# Redesigning a minibinder against a Saccharopolyspora DUF2383 protein

The target was a DUF2383 domain-containing protein from Saccharopolyspora, and the sequence used may represent one domain of it.

Target sequence: MRRRQASTPRRFLAIYLNDHLAGAMGGVGLAQRSAQSHRSEKLWALAEEIDEDRRTLLRIMRALDVQPARYKVLAARVAERLGQLKTNGRIVRRSPLSPLVELEALHLGVHGKASCWRTLLAMSDHIAELDPPLLRELLARAQAQVQVLEDLHHARARHLAKMR

Starting binder, 83 residues: GDDDDDDDDDDEEDRRIRRIGAAASLAVLLVFLVDTFRNLDLLREAGDNDLLRALAISSIINSLAYAYVAYKMYLYYLDDANN

Modelled complex:
């Protein structure tokens, strides 16, 4: 109906946020499975923070009138079910990702989340629905989460080297 | 109970679960591959707008990363299914 340039930026942002939402949903499950296999209280705490950040992302999306993409939500739920099937089902073999690769994947995902918060913060001067203090807090949390994963990855890699 | 030896049923159930896991992982992989192609179209649509290009590039990287994880899950379940 209208050929406004403003609708194009909003559509890009909606896709961008939905990609991060899908990642966050998968990241919660991965963090929980990693916490279980590593028997790590730090990873359980990390999983809880990632889930809280996912819920905060949903609130931000609602404030921007951005709806979750149904096919991505479905894919994330299937991925969560796959993780639960591995952990609680009849298959007792190792995770599809080795414990070390799991930490690497989480590290990449949290780094991407930090980039998401930076991007939203950079846009906040032009989008009133975005709350800069909240975004700075989320960014700081994501940076701390990266550090936890780096420490755990380093410790796991050294442990595996000793086993060889 | 009244049932016969459950070992054979458990082994077959595990094989079915592995096959279902492989199929579901492949489906998730395909979803994110399709999403990657949509994000490539988004990049083309961004034209010379630096912010829109950055958003599209980030979306491509993220969808590829998720596809990679799904691919590794697929290989995990497929390898167990071949055993």
């Amino acid at each position: 109906m209208r050929r406004r340039q403003a609708s194009t930026p909003r559509r890009f942002l909606a896709i961008y946020l939905n990609d991060h939402l899908a990642g966050a949903m998968g990241g919660v499950g991965l963090a929980q499975r990693s916490a279980q296999s590593h028997r790590s209280e730090k990873l359980w705490a990390l999983a809880e923070e990632i889930d809280e950040d996912r819920r905060t992302l949903l609130r931000i999306m609602r404030a921007l009138d951005v709806q979750p993409a149904r096919y991505k939500v479905l894919a994330a739920r299937v991925a969560e079910r796959l993780g639960q099937l591995k952990t609680n089902g009849r298959i007792v073999r190792r995770s599809p990702l080795s414990p070390l690769v799991e930490l690497e994947a989480l590290h990449l995902g949290v780094h991407g989340k930090a980039s998401c918060w930076r991007t939203l913060l950079a846009m906040s001067d032009h989008i009133a629905e975005l709350d800069p203090p909240l975004l700075r807090e989320l960014l700081a949390r994501a940076q701390a989460q990266v550090q936890v994963l780096e420490d755990l990855h380093h410790a796991r890699a050294r442990h595996l080297a000793k086993m060889r | 109970g009244d049932d016969d030896d459950d070992d054979d049923d458990d082994d077959e159930e595990d094989r079915r679960i592995r096959r279902i896991g492989a199929a579901a992982s492949l489906a998730v992989l395909l979803v994110f591959l399709v999403d990657t192609f949509r994000n490539l179209d988004l990049l083309r649509e961004a034209g010379d707008n630096d912010l829109l290009r950055a958003l599209a590039i980030s979306s491509i990287i993220n969808s590829l990363a998720y596809a990679y994880v799904a691919y590794k899950m697929y290989l995990y379940y497929l390898d167990d299914a071949n055993n």

The site was mostly helical. One region of the target offered the aromatic rings of F12 and Y16, along with charged R11 and D19. Another ran from Y71 through hydrophobic V78, L82 and L85 to K86 and a loop carrying R90, I91 and V92. The binder lay against this surface with two helices.

All structures and effects here were computed, and none was confirmed by experiment. Each candidate was built on the best design so far, and residues belong to the binder unless labelled as the target's.

1. N83Q scored about level with the starting design. Neither asparagine nor the longer glutamine made steady contact with the target from this loop position at the binder's C-terminus. The substitution was not kept.

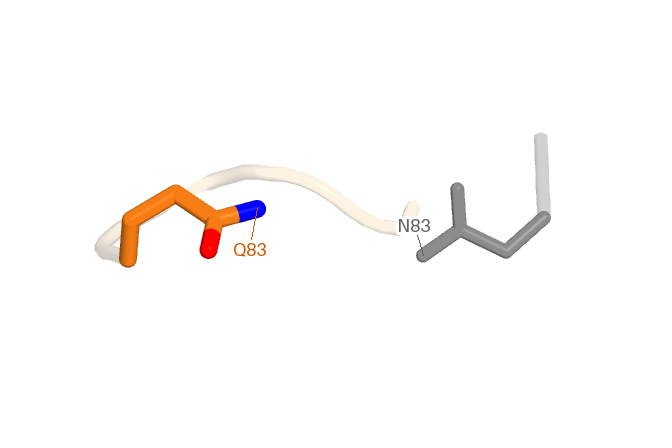
N83Q with the old binder laid onto the new pose, the old side chain gray and the new one orange; target residues, otherwise blue, are too distant to appear. The close-ups each come from a single predicted structure, whose polar contacts are dashed; only those that persist from model to model count as bonds in the text.

2. D14N in helix 1 and Y76L in helix 2 left predicted binding essentially unchanged. Neutral asparagine gave up the salt bridge to target R90, and leucine lost the tyrosine's packing against target K86 and P96. Some packing elsewhere also disappeared, perhaps offset by new contacts with target V101 and A105. The starting design stayed in place.

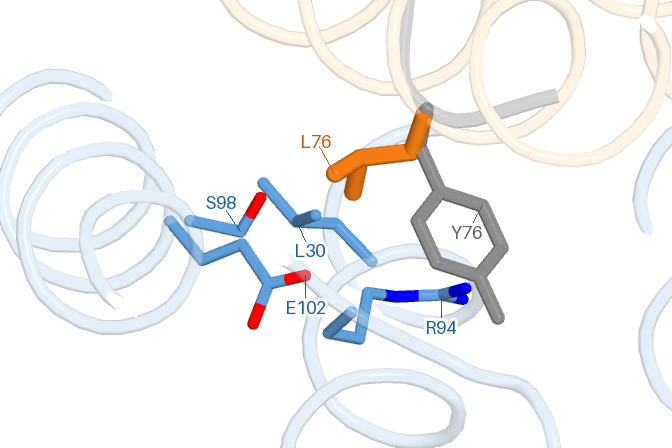
Y76L with target L30, R94, S98 and E102, the old binder laid onto the new pose.

3. Pairing K72R with Y76L, both in helix 2, made no appreciable difference in silico, and neither was retained. K72 had only grazed target L97, and arginine found no steady partner. Leucine again gave up the packing at position 76, suggesting that the tyrosine ring was dispensable.

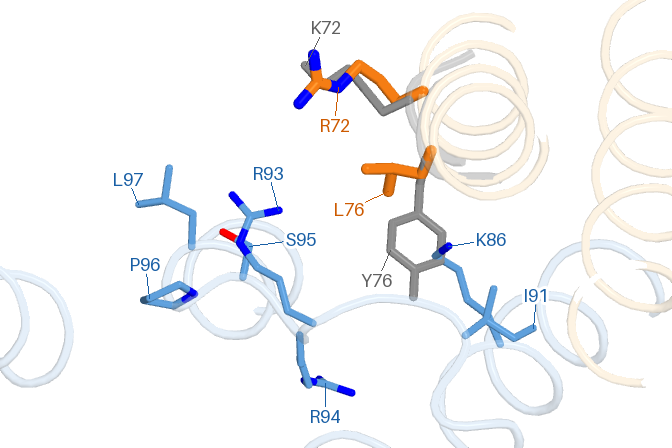
Y76L and K72R near target K86, I91 and R93 through L97.

4. The candidate with S25A and Y76D scored above the starting design. In helix 2, aspartate replaced the tyrosine's packing with a salt bridge to target K86, while position 25 in helix 1 only brushed target L82 before and after. Elsewhere, R18 gained a hydrogen bond to the backbone of target I91. Charge pairing is a plausible explanation, although neither substitution was tested alone. Both were carried forward.

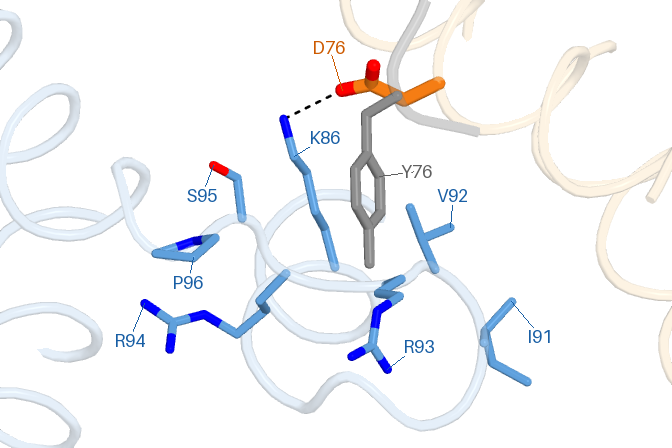
Y76D beside target K86 and I91 through P96.

5. With V28W in helix 1 and Y77M in helix 2, predicted binding was weaker than for the best design so far. The bulky tryptophan reached target A22 and M25 instead of V78, and the binder shifted. Methionine lost the tyrosine's packing against target L82 and V92 and its hydrogen bond to the target backbone. Either substitution could have been responsible, and both were dropped.

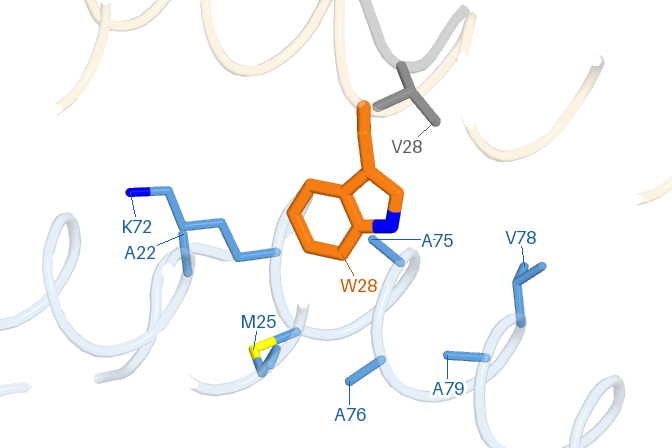
V28W among target A22, M25, A75, V78 and their neighbors.

6. I17T plus L55I underperformed in silico. In helix 1, the smaller, polar threonine scarcely reached target I91, against which isoleucine had packed, and R18 lost its hydrogen bond to that residue. Position 55 in helix 2 still met target F12 and Y16. The contacts suggest a looser hold on the target loop, though a cost from L55I cannot be excluded.

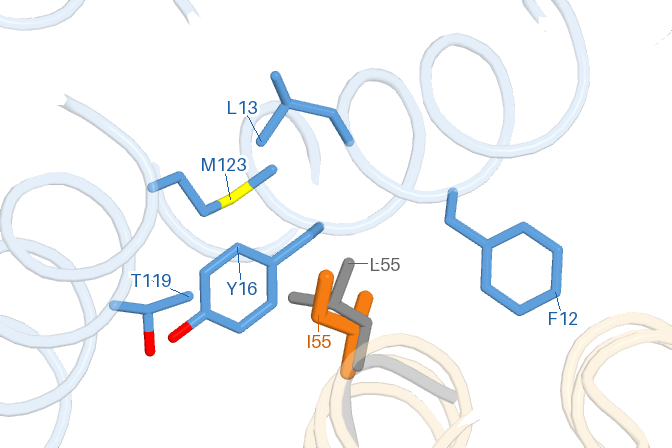
L55I with target F12, L13, Y16, T119 and M123.

7. Y77K, alone in helix 2, scored below the best design so far. Lysine made only glancing contact with target L82 and L85, losing the tyrosine's packing and backbone hydrogen bond. I17 and R18 also lost contacts with target I91. A flexible, charged side chain probably suited this hydrophobic patch less well than a ring.

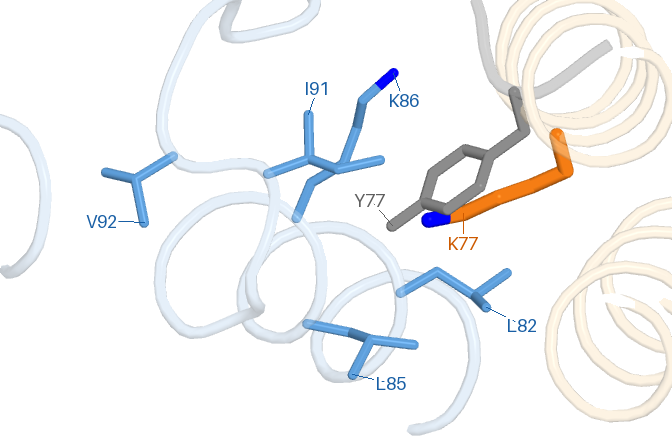
Y77K with target L82, L85, K86, I91 and V92.

8. Combining V31W, E45D and S58Y made predicted binding far weaker. In helix 1, V31 had rested against target Y71 and A75, and E45 had paired with target R11. In helix 2, S58 had touched target Y16. Larger rings may have crowded the interface, or the shorter acid may have fallen out of reach, but the candidate could not be placed reliably enough to tell.

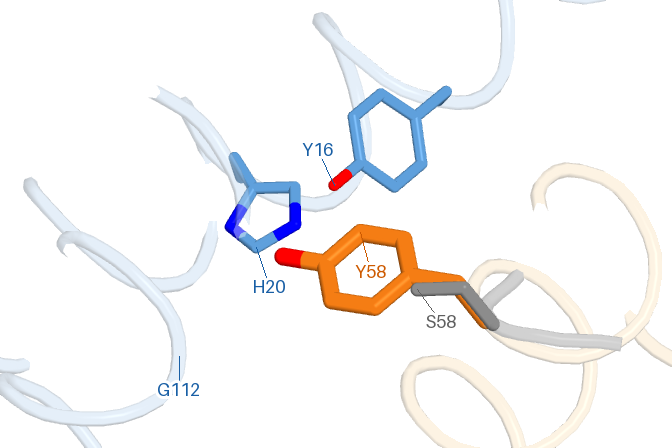
S58Y near target Y16, H20 and G112, with the candidate laid onto the earlier design's pose.

9. A24M and E45G, both in helix 1, scored far below the best design so far. The small alanine had fitted against target L82, where methionine might have been too large. Glycine removed the side chain that met target R11 and F12, and it also tends to destabilize helices. With no dependable binding arrangement predicted, both explanations remain tentative.

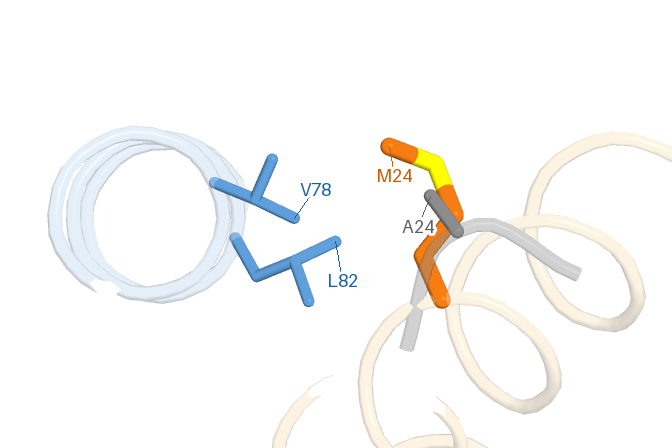
A24M beside target V78 and L82.

10. The candidate carrying I17W, L42M and L52V underperformed by a wide margin in silico. In helix 1, I17 had contacted target I91, and L42 had met target F12 and I15. L52 in helix 2 had lain against target P9 and F12. All the replacements were hydrophobic, hinting that shape mattered, but the binder's placement was too uncertain to identify a cause.

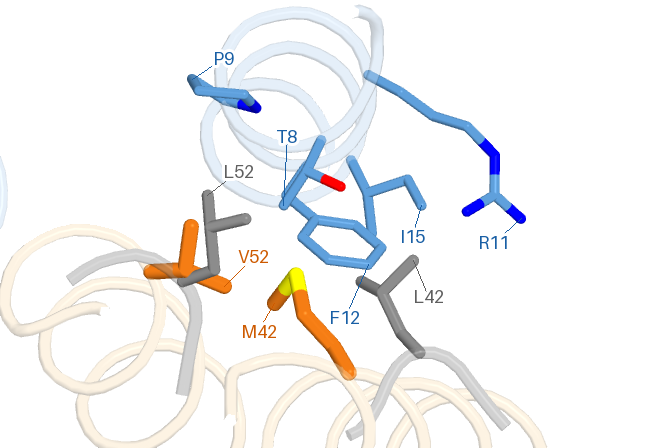
L42M and L52V with target T8, P9, R11, F12 and I15.

11. G21A and Y66F together gave stronger predicted binding. In helix 2, phenylalanine gave up hydrogen bonds to the backbone of target D19 and G23, and packed against target A22 as well as G23. Alanine lightly touched target L82 and L85 and may have steadied helix 1. Y77 also gained contacts with target L85 and K86. The substitutions' effects could not be separated, and both joined the best design so far.

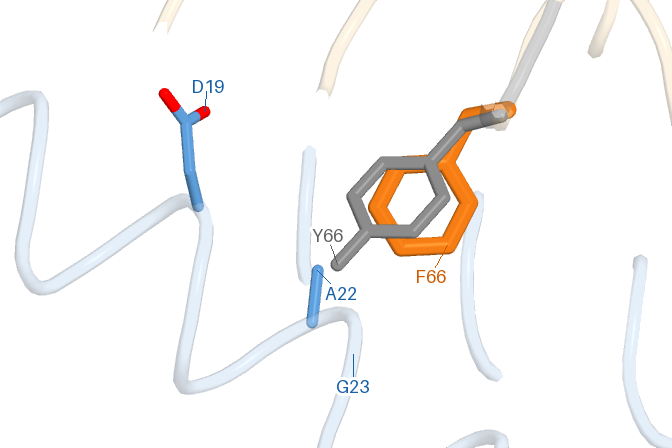
Y66F with target D19, A22 and G23.

12. N62M in helix 2 outperformed that new design in silico and was kept. Asparagine had hydrogen-bonded to the backbone of target D19. Methionine lost that bond but packed against both target D19 and H20, and F66 now rested on target D19 too. Because the substitution came alone, the gain belongs to it, probably because a longer nonpolar side chain covered this surface better.

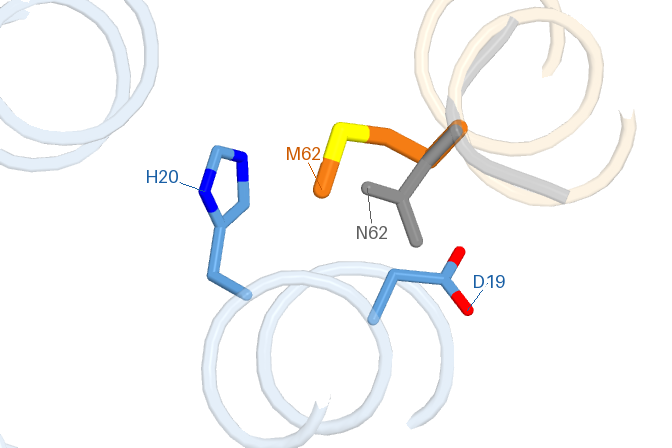
N62M beside target D19 and H20.

13. After E45R in helix 1 and L55V in helix 2, predicted binding was much weaker. Arginine put a positive charge next to target R11, where glutamate had formed a salt bridge. Valine, although smaller than leucine, still contacted target F12 and Y16. Charge repulsion is the more apparent explanation, but it was not tested in isolation.

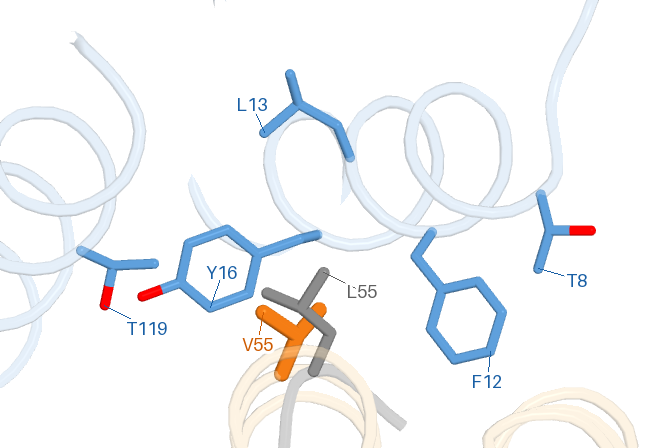
L55V with target T8, F12, L13, Y16 and T119.

14. R38Y, E45K and L55I scored far below the best design so far. In helix 1, lysine set a like charge beside target R11, and position 38 lost its faint contact with target Y71. In helix 2, isoleucine kept contact with target Y16 but not F12. The result again fitted a preference for glutamate at position 45, though lost packing may have contributed.

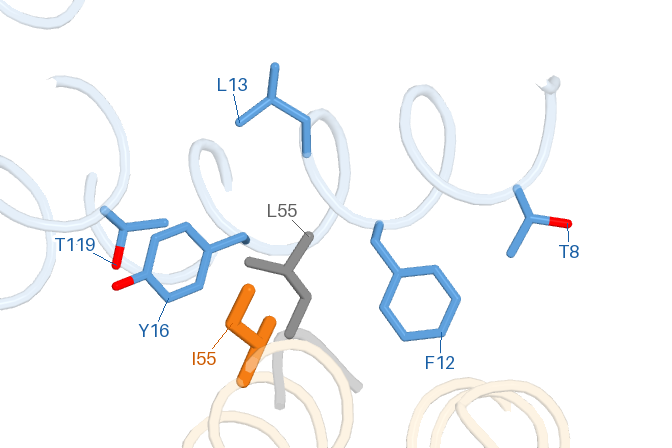
L55I with target T8, F12, L13, Y16 and T119.

15. S63T, Y77F and D80A, all in helix 2, strengthened predicted binding and were retained. Phenylalanine lost the tyrosine's backbone hydrogen bonds but nestled against target L82, L85, K86, I91 and V92. T63 only skimmed target D19, as A80 did target I91 and V92, while M62 gained packing against target Y16. Alongside the methionine and lysine results, this suggests that the ring at position 77 mattered more than its hydroxyl, although the gain belongs to the three substitutions together.

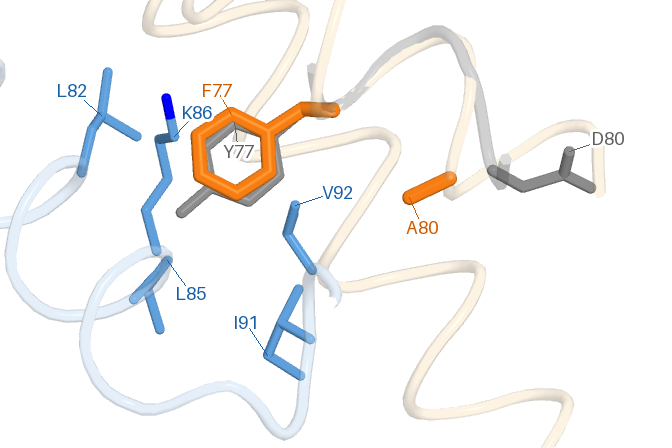
Y77F and D80A with target L82, L85, K86, I91 and V92.

Candidate 15 was the best overall. It carried G21A, S25A, N62M, S63T, Y66F, Y76D, Y77F and D80A, and scored far above the start with a confidently predicted interface.

Final binder: GDDDDDDDDDDEEDRRIRRIAAAAALAVLLVFLVDTFRNLDLLREAGDNDLLRALAISSIIMTLAFAYVAYKMYLDFLDAANN

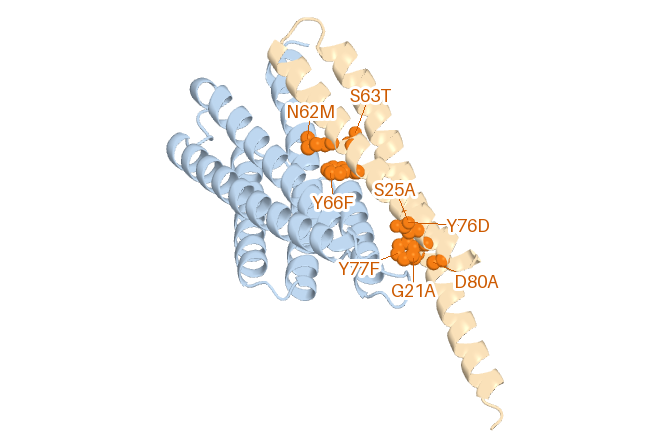
The final complex, with the target pale blue, the binder pale orange and side chains that differ from the start as orange spheres.

Against this target, the predictions favored close-fitting nonpolar side chains supported by complementary charges. The clearest single gain was methionine at position 62, against target Y16, D19 and H20. In combination with other substitutions, they also favored phenylalanine at 66 over target A22 and G23, phenylalanine at 77 between target L82 and the loop, and aspartate at 76 opposite target K86.

The rest of the modelled interface was largely inherited. L42, L52 and L55 surrounded target F12, I17 and R18 held target I91, and D14, D35 and E45 paired with target R90, K72 and R11, respectively. The predictions disfavored lysine at 77. On the less direct evidence of combined substitutions, they also argued against methionine there, bulky replacements for A24, V28 or V31, reshaping I17 or the leucines around target F12, and shortening, removing or reversing the charged side chain at 45.